Substitutions in a nanobody against a Ruminococcus conserved domain protein

The target is a conserved domain protein from Ruminococcus.

Target sequence: MCRKAGIKADRFTAALAKAVRGYEEVPISEIKRRIEAGEFILQGNITDGEVLKRLLSLYGKFTAEGLECQLYAGDEPCEVQYFKNLLESYKETEEWTEYIMDIEARENDEE

Starting nanobody (VHH), numbered sequentially along the chain: QGQLVESGGGLVQPGGSLRLSCADAGDSFRFFNMAWYRQAPGKERELVARILVIGFPRYADFVKGRFTISRDNAKSTLYLQMNSLKPEDTAMYYCARVPDLGTGEKYWGQGTRVTVSA

Here is the predicted structure of the unmutated complex.
Amino acid sequence: MCRKAGIKADRFTAALAKAVRGYEEVPISEIKRRIEAGEFILQGNITDGEVLKRLLSLYGKFTAEGLECQLYAGDEPCEVQYFKNLLESYKETEEWTEYIMDIEARENDEE
Amino acid sequence: QGQLVESGGGLVQPGGSLRLSCADAGDSFRFFNMAWYRQAPGKERELVARILVIGFPRYADFVKGRFTISRDNAKSTLYLQMNSLKPEDTAMYYCARVPDLGTGEKYWGQGTRVTVSA
């Protein structure tokens, strides 16, 4: 089961729209509609490290502009630290998987 | 950020087993990597085991398959099953929340004492 990661904000601004359009080809009117409807402004698969990086970047830009915004894991509000921990987890498990595959490849070659 | 409370320590003979628990009173336990550390008198704290937010465990080399770290996010509780205990395992054992900033500051519990002696 693949949860979505997302971000919401409390109001529309030109700076918010510009930041979002840096990552997604979407009309400004659609960004405004998402905000007013209480929908995610940007979202994607939570197991996709690039999605998490984009959401963290937007969070940083929005808060630097004084906007109130919230990160989500599925429908659950969460903090920046959780996404950072997920990114670290994905990197570490990839490195572990590569290590194991190297060991198994060498063992098979020695047969 | 909740308090961490360790329990399950005690006195055991070599070869014995203990199960340590760490209850997180907060409501954000599931968002953190968690770890067990230990500290013998006069020594620095050292990592025993770490479990990632996704449930992936890692162990210090000295564990040699004797310990198992696990987490129950529904109960906000971290566990350490310790088997085949040796006198060298005698230490104060601490639960920690481990931020992803590497060796940055950790949030610690009060600890639970494990003594392994004949």

All structures and effects on binding described here are computed estimates, and none has been tested by experiment.

The first variant carries F31N in CDR1, and its predicted affinity for the target decreases sharply. In the starting binder, F31 rests against target residues E76, C78 and Y82 and makes a backbone hydrogen bond to target N85. With asparagine, the binder cannot be placed reliably on the target. A small polar amide is probably a poor replacement for the broad face of the ring. The starting design remains the parent sequence, on which the next variant is built.

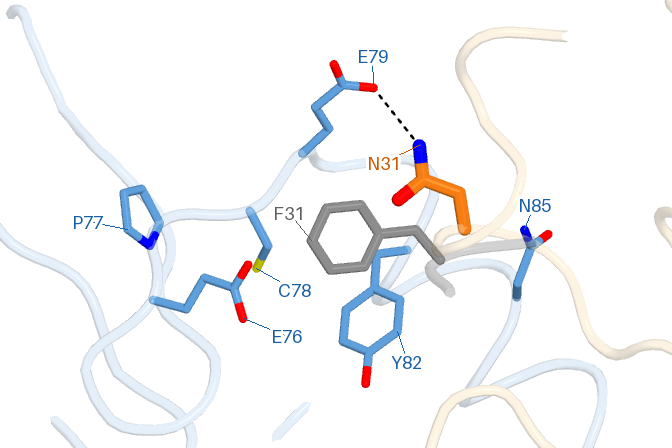
F31N is shown with the old side chain in gray, the new one in orange, and target residues E76, P77, C78, E79, Y82 and N85 in blue. Dashes in these pictures mark polar contacts in a single prediction; the text follows the consensus of the predictions, so the two can differ.

In the P99Q variant, altered in CDR3, the modeled interaction is strengthened. Proline only grazes target Q81 and N85, and glutamine only grazes Q81, so the direct contacts explain little. Nearby, binder L101 gains a contact with target N85, which hints that replacing the rigid proline lets the loop settle differently. P99Q is carried into the parent sequence.

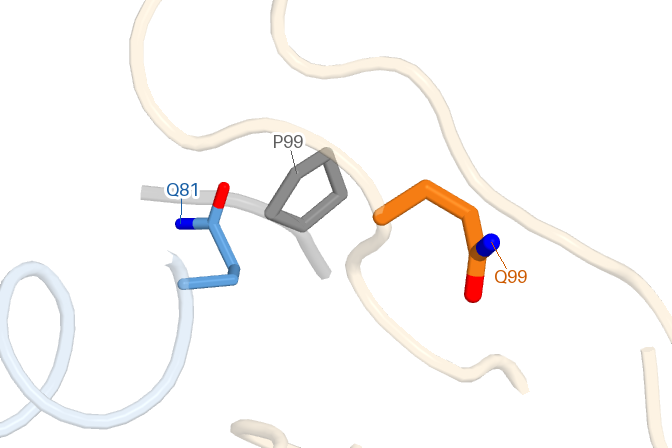
P99Q is shown beside target Q81.

Carrying F31M, the binder is predicted to interact more weakly than the parent sequence does. Methionine keeps the contacts with target C78 and Y82 and the backbone hydrogen bond to N85, but loses E76. Binder R30 gains a hydrogen bond to target Y82 while coming close to the positive charge of target R3. A flexible hydrophobic chain seems to replace the ring only in part, and F31 stays.

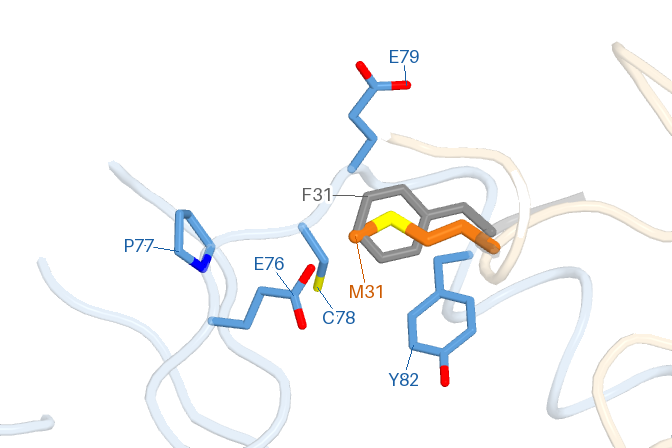
F31M is shown with target E76, P77, C78, E79 and Y82.

The Q99L variant is classed as neutral in predicted affinity. Leucine, like glutamine, only brushes target Q81. The contact between binder L101 and target N85 disappears at no evident cost, so that contact alone is unlikely to explain the benefit of P99Q. The parent sequence keeps Q99.

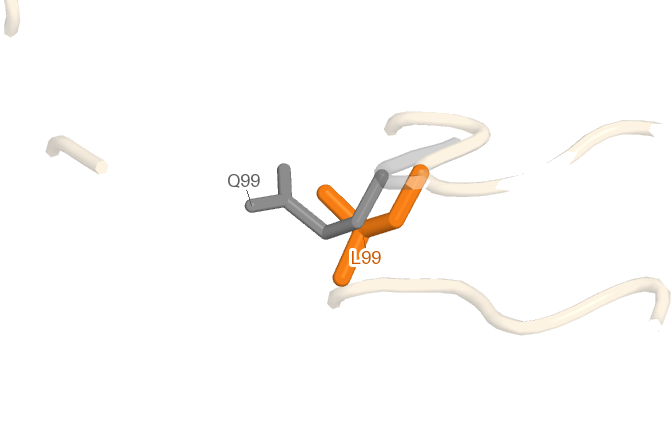
Q99L is shown with no target residue close enough to be drawn.

Set against the parent sequence, the computed affinity of the F31Y variant comes out far behind. Phenylalanine lies against target E76, C78 and Y82, whereas the tyrosine variant yields no dependable model of the complex. The two side chains differ by just a hydroxyl group, so the site may lack either room or a hydrogen-bonding partner at the tip of the ring. The substitution is dropped.

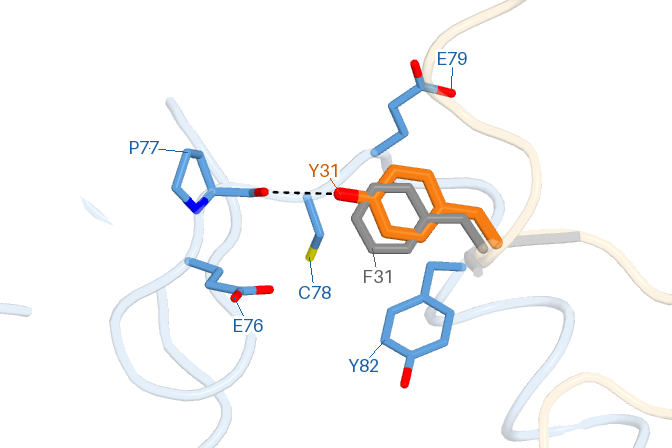
F31Y is shown near target loop residues E76 to E79 and Y82.

With F32Y, the same exchange one position along CDR1, predicted affinity increases. F32 lies against target Q81. Tyrosine keeps this contact and also reaches target E79, both touching it and forming a hydrogen bond. Binder S28 gains a hydrogen bond to E79 too, and binder F31 gains a contact with it. Here the hydroxyl probably helps because a carboxylate is placed to accept its hydrogen bond. F32Y joins P99Q in the parent sequence.

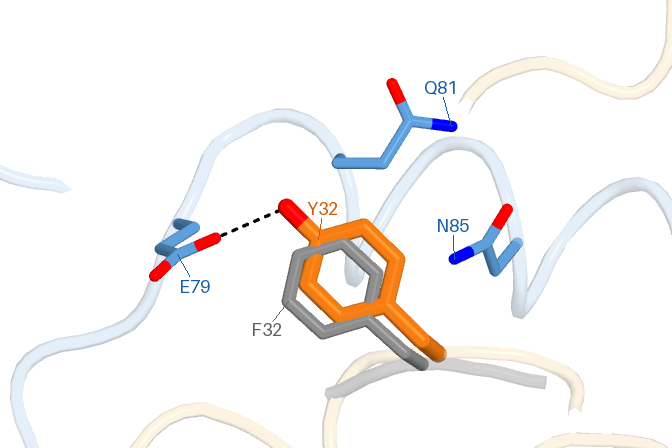
F32Y is shown with target E79, Q81 and N85.

In the L52W variant, altered in CDR2, the modeled interaction is greatly weakened. L52 sits against S89 and E92 on a target helix, and with tryptophan no bound arrangement can be trusted. The likely reason is that the bulky indole does not fit where CDR2 approaches the helix, although there are no new contacts to confirm this. The parent sequence is unchanged.

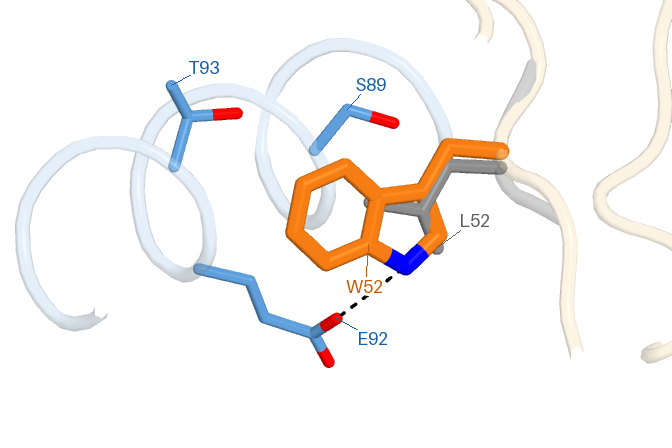
L52W is shown with target S89, E92 and T93.

Carrying L52N, the binder forms a stronger predicted interaction than the parent sequence. Leucine merely rests against target S89 and E92, while asparagine forms hydrogen bonds to both and still fits against S89. An amide of about the same size appears to suit this polar patch better.

The surroundings also shift. Binder N33 now meets target N85, and binder I54 meets target Y90. Binder S28, F56 and R58 lose their contacts with target E79, T93 and W96, respectively. L52N is carried forward with F32Y and P99Q.

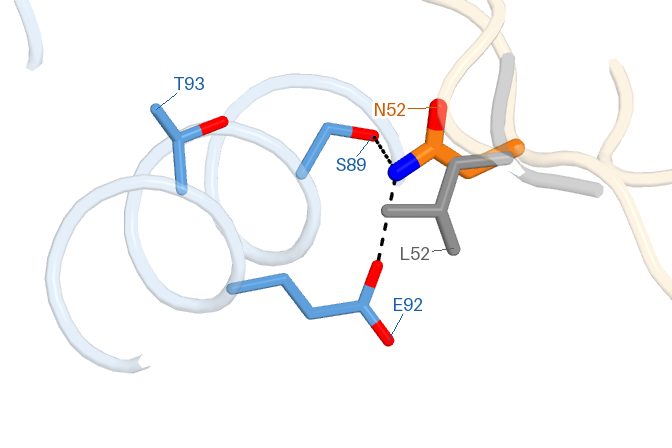
L52N is shown beside target S89, E92 and T93.

The L101E variant, altered in CDR3, is predicted to be affinity-neutral. Leucine leans on target E88, whereas glutamate gives up that contact and only skims target N85. The hydrogen bond from binder S28 to target E79 returns. Either the leucine contact is worth little or the changes offset each other. The parent sequence keeps L101.

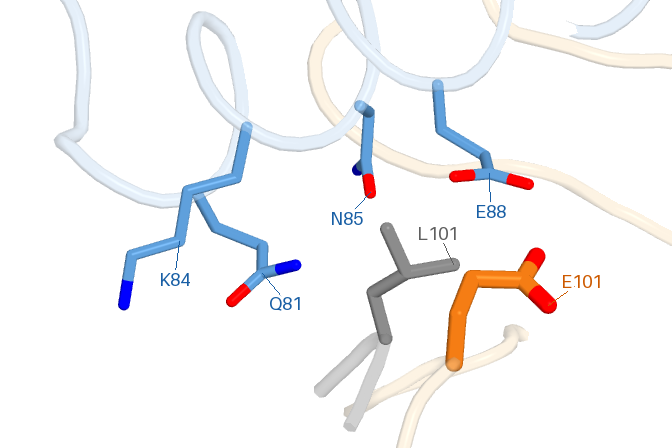
L101E is shown with target Q81, K84, N85 and E88.

The expected affinity of the R30Y variant falls far behind that of the parent sequence. R30 in CDR1 forms a salt bridge with E76 in a target loop. Uncharged tyrosine lies against target Y82 instead. Binder Y32 also loses its hydrogen bond to target E79, and binder N33 parts from target N85. New contacts from binder R58 to target W96 and from binder L101 to target N85 do not compensate. The charge pair may help hold CDR1 in position, and R30 is retained.

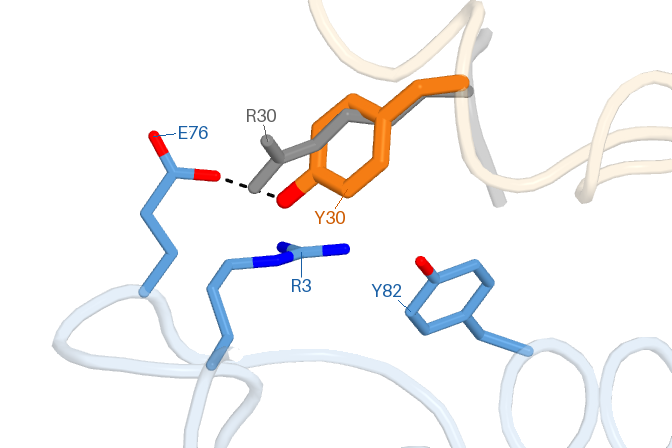
R30Y is shown with target R3, E76 and Y82.

The Q99Y variant's predicted affinity decreases. Both side chains make only glancing contact with target Q81, and elsewhere binder N33 loses its contact with target N85. These small differences do not clearly explain the result. Since leucine is tolerated here, the larger ring may be harder for CDR3 to accommodate. Q99 stays.

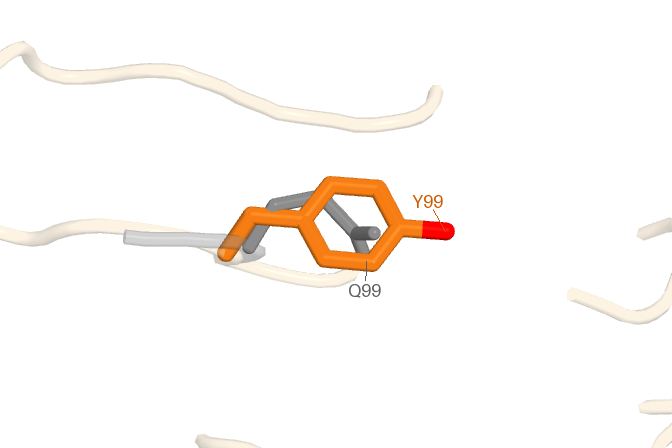
Q99Y is shown without target residues, as none lies close enough.

In the L101V variant, the modeled interaction is preserved. Valine touches target E88 as leucine does, and binder S28 regains its hydrogen bond to target E79. With leucine, valine and glutamate all faring alike, position 101 seems to place few demands on its side chain. The parent sequence is unchanged.

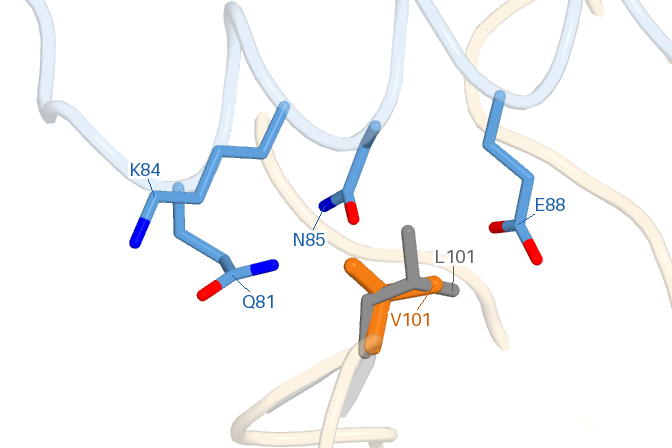
L101V is shown near target Q81, K84, N85 and E88.

Carrying I54S in CDR2, the binder has a predicted interaction that roughly matches that of the parent sequence. Isoleucine lies against target S89 and Y90, and serine replaces this packing with a hydrogen bond to S89. The exchange of nonpolar contact for a polar bond appears about even. I54 is kept.

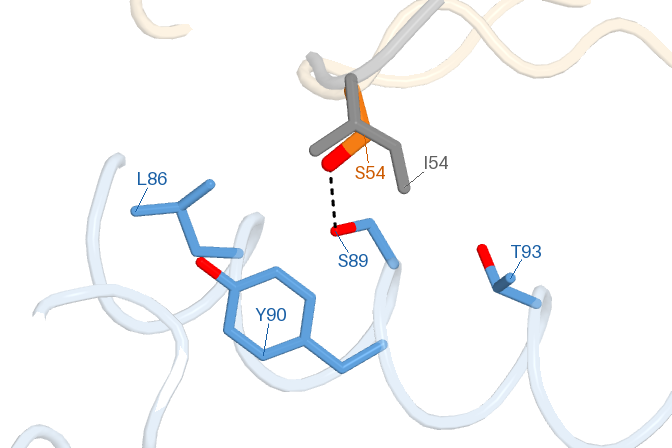
I54S is shown with target L86, S89, Y90 and T93.

The R50N variant, also in CDR2, is classed as neutral in computed affinity. R50 forms a salt bridge with target E92, while the shorter asparagine makes no consistent contact with the target. Binder N33 also loses target N85. This salt bridge seems dispensable, perhaps because binder N52 still bonds to E92. Comparison with R30Y shows that a salt bridge in a model does not by itself reveal how much a residue matters. The parent sequence keeps R50.

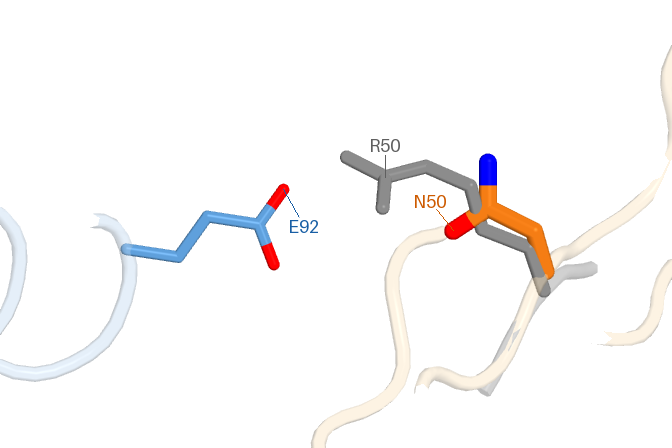
R50N is shown beside target E92.

Set against the parent sequence, the N52Q variant comes out behind in predicted affinity. Glutamine still touches target S89 and bonds to E92, but the hydrogen bond to S89 is gone. Binder I54 loses target Y90, although binder S28 regains its bond to target E79. The extra methylene probably carries the amide beyond the point where it can engage both partners. N52 stays.

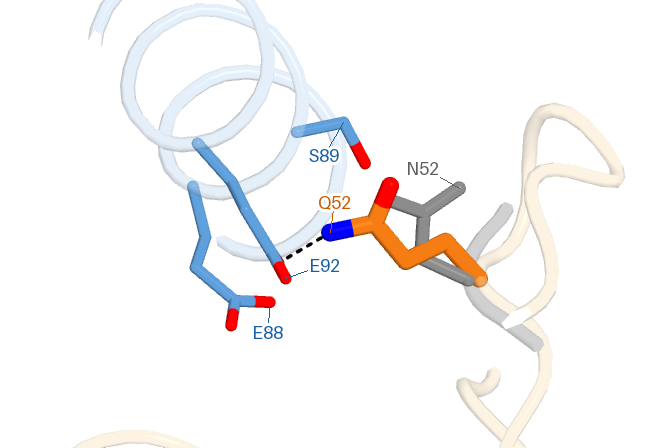
N52Q is shown with target E88, S89 and E92.

The F31V variant's expected affinity decreases greatly. Valine keeps target Y82 and the backbone hydrogen bond to N85, but no longer reaches E76 or C78. The losses spread: binder Y32 loses its hydrogen bond to target E79, and binder N33 and V53 part from target N85 and Y82, respectively. Only binder L101 gains a contact, with target N85. This suggests that the phenyl ring supports its neighbors' contacts as well as making its own. F31 is retained.

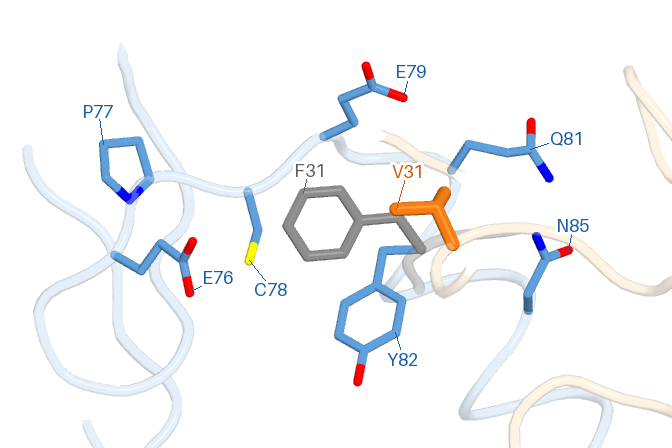
F31V is shown with target E76 to E79, Q81, Y82 and N85.

In the Y32N variant, the modeled interaction is weakened. Tyrosine bonds to target E79 and lies against E79 and Q81, whereas asparagine only brushes target N85. Binder D100 gains a backbone hydrogen bond to target E88, but their negative charges come close. Asparagine can donate hydrogen bonds, yet it apparently lacks the reach and surface of the ring. Y32 stays.

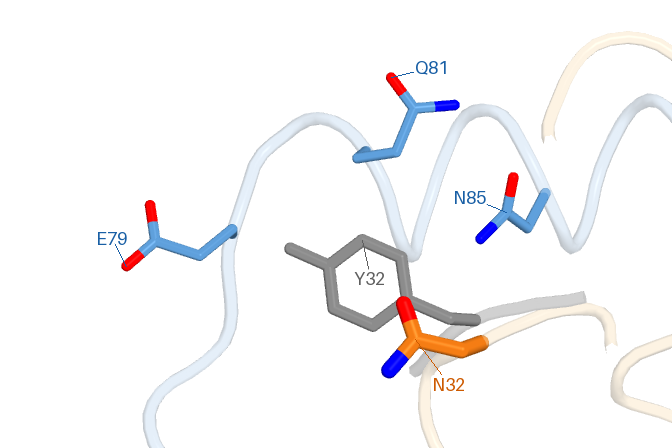
Y32N is shown with target E79, Q81 and N85.

Carrying N52D, the binder is predicted to interact about as strongly as the parent sequence. Aspartate keeps the hydrogen bond to target S89, loses the one to E92, and places a negative charge near that glutamate. The contacts do not explain why this carries no evident penalty. Across position 52, however, the better variants share a short polar side chain that bonds to S89, so that feature may matter more than the bond to E92. N52 is kept.

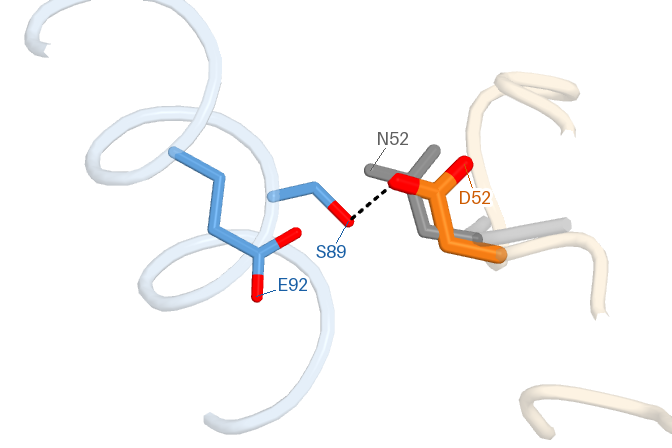
N52D is shown beside target S89 and E92.

The best design overall combines F32Y, L52N and P99Q. Its predicted binding is far better than that of the starting nanobody, and its interface is modeled with moderate confidence.

Final sequence: QGQLVESGGGLVQPGGSLRLSCADAGDSFRFYNMAWYRQAPGKERELVARINVIGFPRYADFVKGRFTISRDNAKSTLYLQMNSLKPEDTAMYYCARVQDLGTGEKYWGQGTRVTVSA

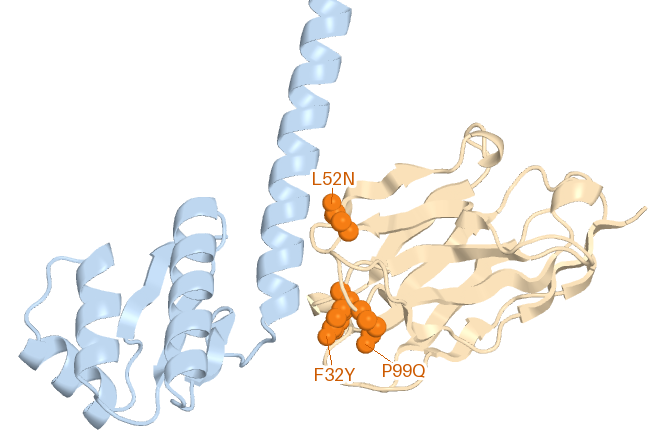
The whole final complex is shown with the target in pale blue, the binder in pale orange, and the side chains changed by F32Y, L52N and P99Q as orange spheres.

The predictions favor a binder whose CDR1 holds the target's acidic loop, E76 to E79, together with the adjoining Q81 and Y82. They favor arginine at binder position 30 to pair with target E76, phenylalanine at 31 to cover target E76, C78 and Y82, and tyrosine at 32 to bond to target E79 while resting on Q81. Along the target helix, they favor a short polar residue at binder position 52, asparagine or aspartate, that can bond to target S89. Binder N33, V53 and F56 also contact the helical surface, but no variant tests their importance.

Glutamine or leucine is preferred at binder position 99 over proline or tyrosine, despite little direct contact. Positions 50, 54 and 101 tolerate the substitutions tried. The models argue against replacing F31, even with tyrosine, against exchanging R30 for tyrosine or Y32 for asparagine, and against a nonpolar, longer or bulky side chain at position 52.